# Minibinder design against a Rhizobium SRPBCC family protein

The target is an SRPBCC family protein from Rhizobium.

Target sequence: MNIQSSKGQDTMFQSFHQDQRHTIHLPGTPKRCFGFFTPEGERLWVDDWSPAYFHRTIAVSLEGTVFSTGHDGEMTIWVVADHDPDDHRIRYSRISPGVRAVLVDVHCRPEENGTAVEIRYRSTGLSPTGNAVIEAMSGPAFPAMIEAWKHRILPLL

Starting binder sequence: MSEKAERLEKVLADAREARAVLQEALETGDLELLEEKAGPHVNLMASAFDFSDVEDDPNDPNFPSIEQLIEALDEFIEIIEEALEKEQ

Predicted structure:
Amino acid sequence: MNIQSSKGQDTMFQSFHQDQRHTIHLPGTPKRCFGFFTPEGERLWVDDWSPAYFHRTIAVSLEGTVFSTGHDGEMTIWVVADHDPDDHRIRYSRISPGVRAVLVDVHCRPEENGTAVEIRYRSTGLSPTGNAVIEAMSGPAFPAMIEAWKHRILPLL
Amino acid sequence: MSEKAERLEKVLADAREARAVLQEALETGDLELLEEKAGPHVNLMASAFDFSDVEDDPNDPNFPSIEQLIEALDEFIEIIEEALEKEQ
């Protein structure tokens, strides 16, 4: 019996994992820039962004908010996993069932004459389709996507 | 009207509705009315607060006040109105 050669049809799904970050530079204060990365702030610049809330927070903290979107044809469930408005940070857990799970971090920091906005995606593929989505964002594609966000936000500043 | 302008008009309408709920609560002093009507708007209010210059006051047990939330919404509305002017 050849154990190594007999495994041809028993291949387990291998999930892709990526940790990507990119910084864009925006005019204005960290607070003004940060607001664009909140669920209702994204309505100002993200096409087809229409949060459908399952749970809303009561105070000015967004932490614990749960909503869904269908933008870009990707059905996605979002949890605001962390919200620190004084430090201009927000973290989302975004889950596209059967596709991918992503931790999204946004952190706005002051710099000379503007704000540095670092975006971090920690992505996990949940299927071969999800692995392909993550792989398509590899290398220069991720910075290009985040730079496209800058072009959408700039007219609003 | 462009798709961008339509999107901004919809957010503007929602922000103005939130402001109107807060203004009514302020004028009447009816906190039960506020609890009844504010729920659909709380995420928009929180996002508006993140844009605003309204400073945190951790020593004030009434923070944020209705007046501070209205101030934050007015700043948010101004952003949208300015963006709509550029779409003309």

All structures and binding outcomes described here are computed predictions rather than measurements.

## Step 1: D14W

D14W, in binder helix 1, weakens predicted binding. The aspartate forms a salt bridge with target R43, whereas the tryptophan finds no lasting partner. Binder F51 picks up packing against target L44, but that apparently cannot replace the charge pair. The starting design remains the current lead.

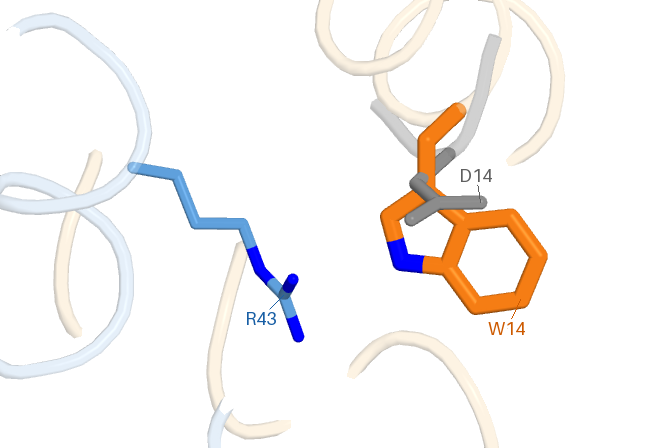
D14W beside target R43, with the old side chain in gray, the new one in orange and the target in blue. Throughout, dashed lines are the polar contacts of just the one model drawn; the text counts only contacts that most of the models share.

## Step 2: R7Y

The calculation disfavors R7Y, and it is dropped. From helix 1, the arginine hydrogen-bonds to the backbone of target R43 and pairs with target D47, while tyrosine only grazes target D48. The cost may come from the lost polar contacts, from placing an aromatic ring beside an acidic loop, or both.

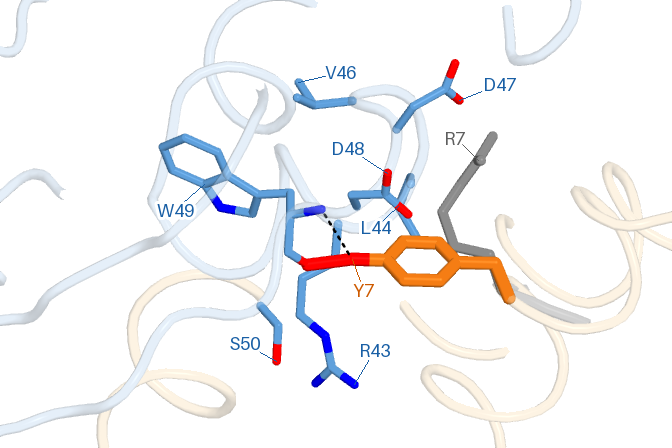
R7Y near target R43, D47 and D48.

## Step 3: P40V and L69F

Together, P40V and L69F leave predicted binding about the same. Position 40, in helix 2, only skims target R56 as either residue. In helix 3, the larger F69 turns a marginal contact with target V60 into real packing, without evident benefit. Neither mutation is kept.

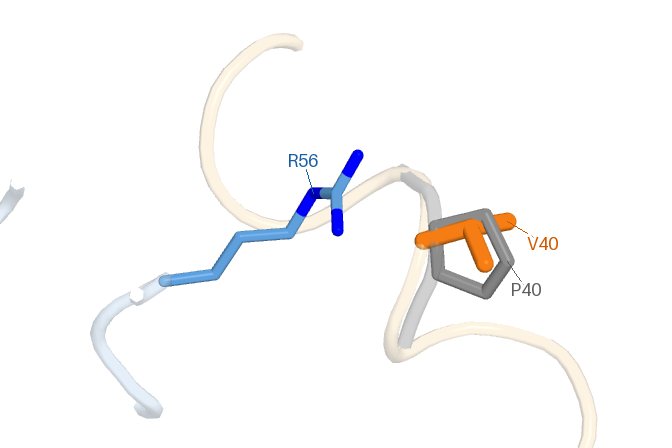
P40V beside target R56.

## Step 4: I80M

I80M makes a poorer predicted binder and is discarded. Both side chains rest against target L44 from helix 3, and binder F51 gains contact with that leucine too, so the contacts do not explain the decline.

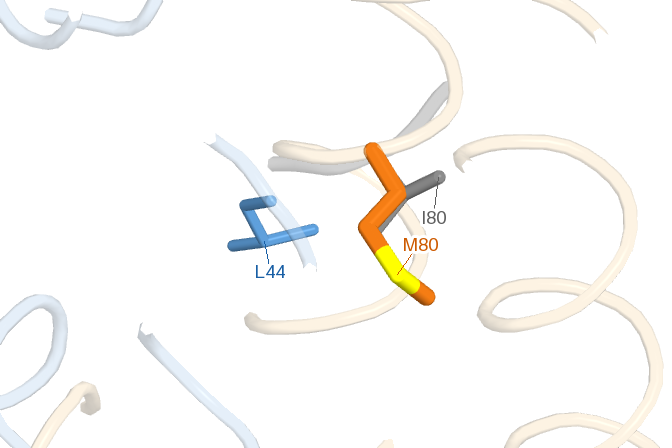
I80M next to target L44.

## Step 5: R7E and V42I

With R7E and V42I, the design is about as likely to bind as before, by the model. E7 gives up the arginine's bonds to target R43 and D47. In helix 2, position 42 shifts its packing from target R56 and T57 to T57 and I58. Binder D14 also comes near the like-charged target E40, and binder F49 leaves target V60.

The isoleucine may offset a loss at position 7, or glutamate may simply be tolerated there. The current lead is unchanged.

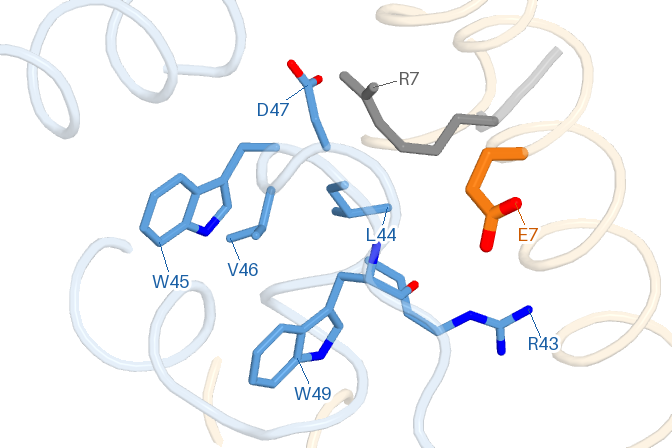
R7E with target R43, D47 and W49.

## Step 6: R7E and D14Y

The modelled interface deteriorates when R7E is paired with D14Y, so neither is retained. E7 again lacks the arginine's bonds but now forms a salt bridge with target R43, which Y14 hardly reaches. Binder K4 approaches the like-charged target R152, and binder V42 adds packing on target I58. Taken with step 1, this suggests that D14 is worth preserving, even when another acid can reach its partner.

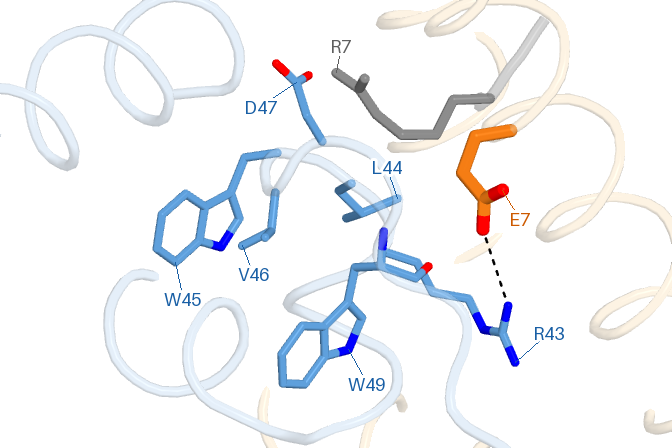
R7E among target R43, L44 and D47.

## Step 7: D53E and E82D

Predicted binding is stronger with D53E and E82D, and this design becomes the current lead. In the loop after binder helix 2, D53 only brushes target K31, while the longer glutamate hydrogen-bonds to target T29. Position 82, in helix 3, has no stable target contact before or after. The new bond is the visible difference, but neither mutation is tested alone, so the credit cannot be assigned.

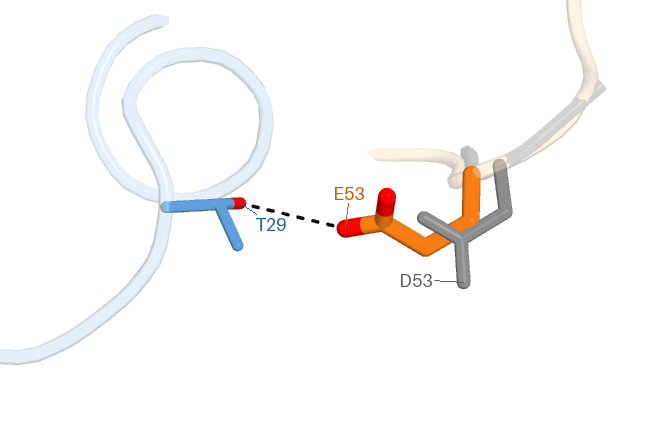
D53E beside target T29.

## Step 8: E3K and G39E

The calculation favors E3K with G39E, and both are carried forward. Position 3, in helix 1, makes no steady contact either way, and position 39, in helix 2, stays at the fringe of target R56. Binder N43 gains packing on target L62. Glutamate could support the helix better than glycine and complement the nearby arginine, but the mutated residues' own contacts do not account for the gain.

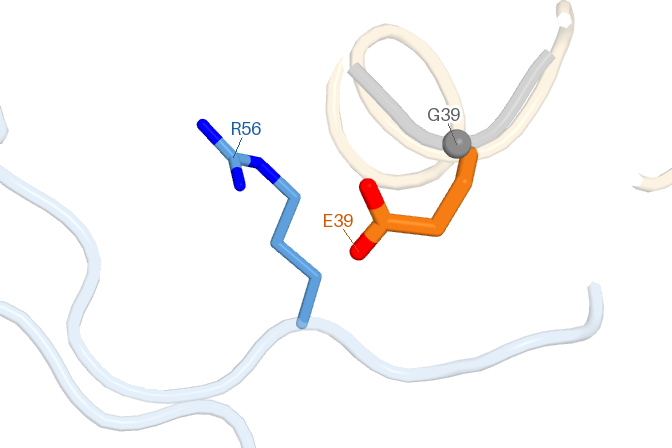
G39E near target R56.

## Step 9: P64R

P64R makes no appreciable difference to predicted binding and is not adopted. Arginine packs against target V60 from this binder loop, as proline does. Elsewhere, binder N43 loses its packing on target R56, binder A46 leaves target V60, and binder E53 loses its bond to target T29. The model appears to tolerate these losses here.

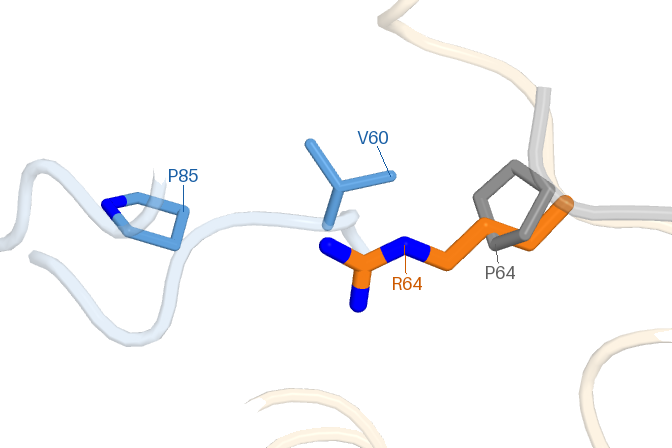
P64R with target V60 and P85.

## Step 10: F49W

F49W is neither favored nor disfavored by the calculation. This helix 2 residue keeps its hydrogen bond to target K31, which uses the binder backbone, and the larger ring adds packing on target V60. The backbone of binder D50 also bonds to target K31, and binder D56 moves away from the like-charged target D86. These seemingly helpful changes bring no clear gain, so F49 stays.

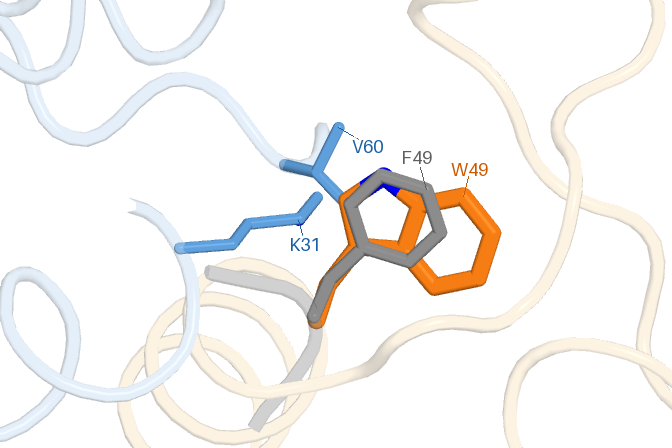
F49W alongside target K31 and V60.

## Step 11: V11F and P64G

The design carrying V11F and P64G is less likely to bind, by the model, and is set aside. In helix 1, F11 retains the valine's packing on target R43 and L44 and extends to target E40. However, binder R7 loses its bond to the target R43 backbone, and binder F76 leaves target L44 as binder I79 arrives there.

Glycine removes the proline's packing on target V60, which binder A46 also loses. Crowding around F11 or a looser loop could be responsible.

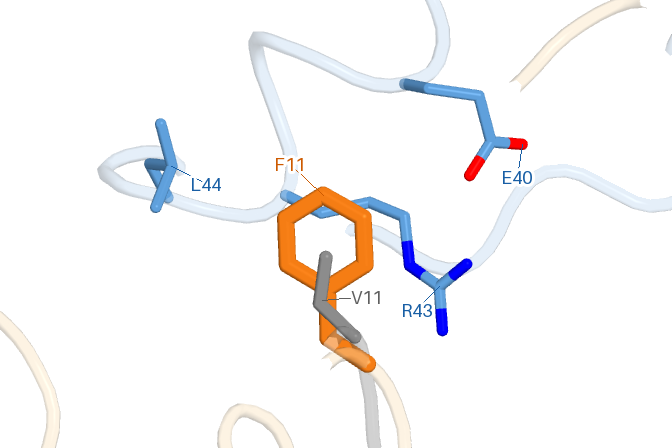
V11F with target E40, R43 and L44.

## Step 12: N43D and E53F

N43D plus E53F gives weaker predicted binding, and the current lead stands. In helix 2, D43 preserves the hydrogen bond to target T65 and packing on target Y53 and R56. It adds a salt bridge to that arginine but loses target L62. F53 trades the bond to target T29 for glancing contacts with target T29, K31 and R32. Either mutation may carry the cost, and the new salt bridge does not rescue the pair.

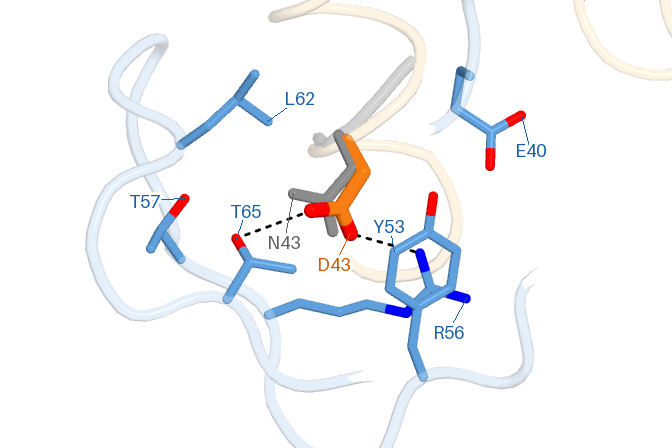
N43D among target Y53, R56, L62 and T65.

## Step 13: P40Y and S47L

P40Y and S47L yield a poorer predicted binder and are rejected. Y40, like the proline, scarcely meets target R56. Further along helix 2, leucine gives up the serine's hydrogen bond to target T38 and packs against target G35, E40 and G41. Binder N43 loses its packing on target Y53, R56 and L62, while binder R7 nears the like-charged target R152. One plausible reading is that leucine is too bulky here and disturbs the seating of the helix.

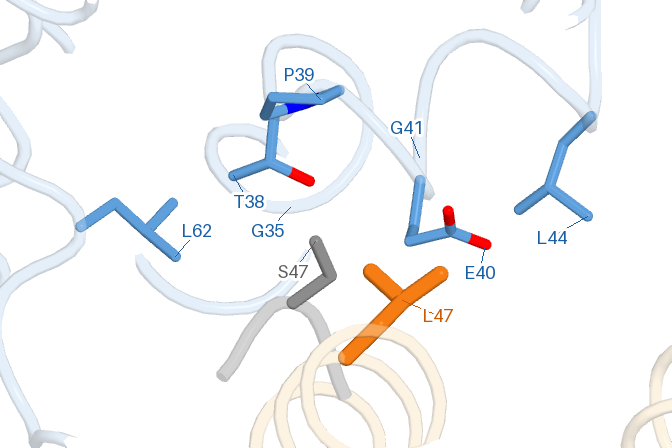
S47L near target G35, T38, E40 and G41.

## Step 14: F51M

The modelled interface improves with F51M, which joins the current lead. At the end of helix 2, methionine retains the backbone hydrogen bond to target R32 and packing on target R32, F36, G35 and L44, dropping only target G41. Neighboring binder D50 gains a backbone bond to target K31. A flexible hydrophobic chain may fit this surface more comfortably than a rigid ring, letting the adjacent backbone settle.

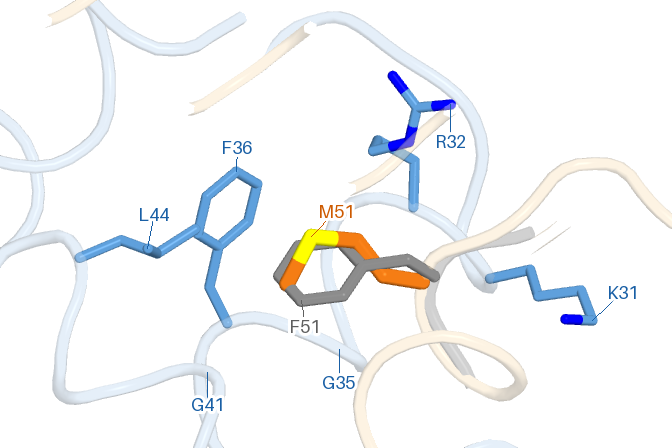
F51M with target R32, G35, F36 and L44.

## Step 15: E75K and I79M

Predicted binding is far weaker with E75K and I79M, and neither helix 3 mutation is kept. E75 forms a salt bridge with target R32 while I79 packs against the same arginine. Afterward, K75 has no steady partner and M79 turns to target F36.

Helix 2 suffers too: binder A46 leaves target V60, binder S47 loses its bond to the target E40 backbone, and binder D50 stops packing on target T38. Abandoning target R32 while reversing a nearby charge is a likely cause, though the mutations' effects cannot be separated.

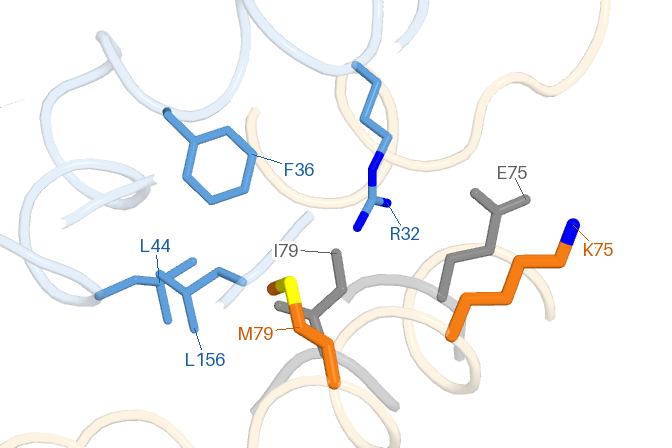
I79M and E75K with target R32, F36, L44 and L156.

## Step 16: K10I and E53N

K10I with E53N leaves predicted binding essentially level, and the pair is not adopted. Position 10, in helix 1, makes only slight contact with target R43 in either form. N53 loses the bond to target T29 and merely brushes target R32. As in step 9, that bond looks dispensable, which cautions against using it to explain step 7.

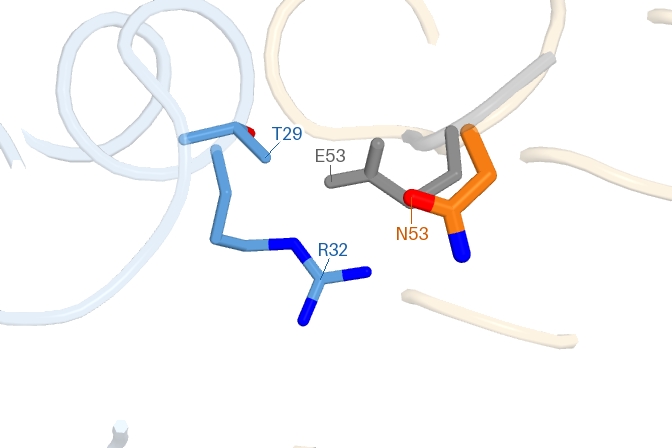
E53N near target T29 and R32.

## The final design and what the target wants

The best design is the one from step 14, carrying E3K, G39E, F51M, D53E and E82D. It is a far better predicted binder than the start, and its interface is modelled with confidence.

Final binder sequence: MSKKAERLEKVLADAREARAVLQEALETGDLELLEEKAEPHVNLMASAFDMSEVEDDPNDPNFPSIEQLIEALDEFIEIIEDALEKEQ

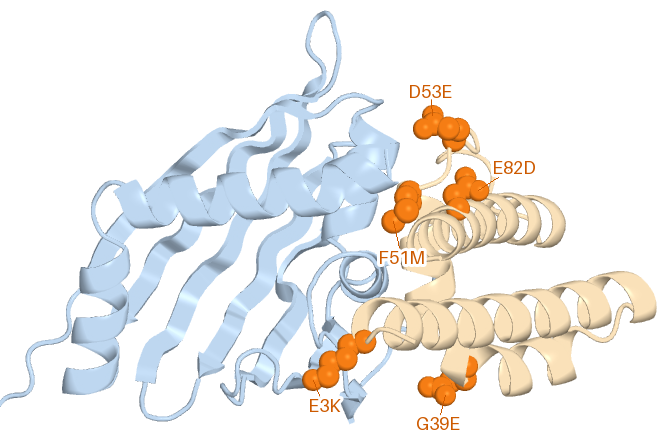
The final complex, with the target in pale blue, the binder in pale orange and side chains that differ from the start as orange spheres.

The predictions favor hydrophobic cover for target L44, supplied by binder L8, V11, M51, F76 and I80. Shape seems to matter at each site, since methionine is preferred to phenylalanine at position 51 but not to isoleucine at position 80.

Around this patch, the favored design meets target arginines with acids. Binder D14 pairs with target R43, binder E75 with target R32 and, in the final model, binder E39 with target R56. Binder R7 supplies a positive charge for target D47. Along helix 2, compact polar residues N43, S47 and D50 hydrogen-bond to target T65, T38 and H83, respectively, while binder A46 and P64 cover target V60.

The predictions argue against aromatics at binder positions 7 and 14. With less certainty, because the mutations come in pairs, they also discourage extra bulk at 11 and 47, glycine at 64, and N43D with E53F. The largest predicted penalty comes from replacing binder E75 and I79 together, so the calculation favors keeping both an acid and a hydrophobic partner against target R32.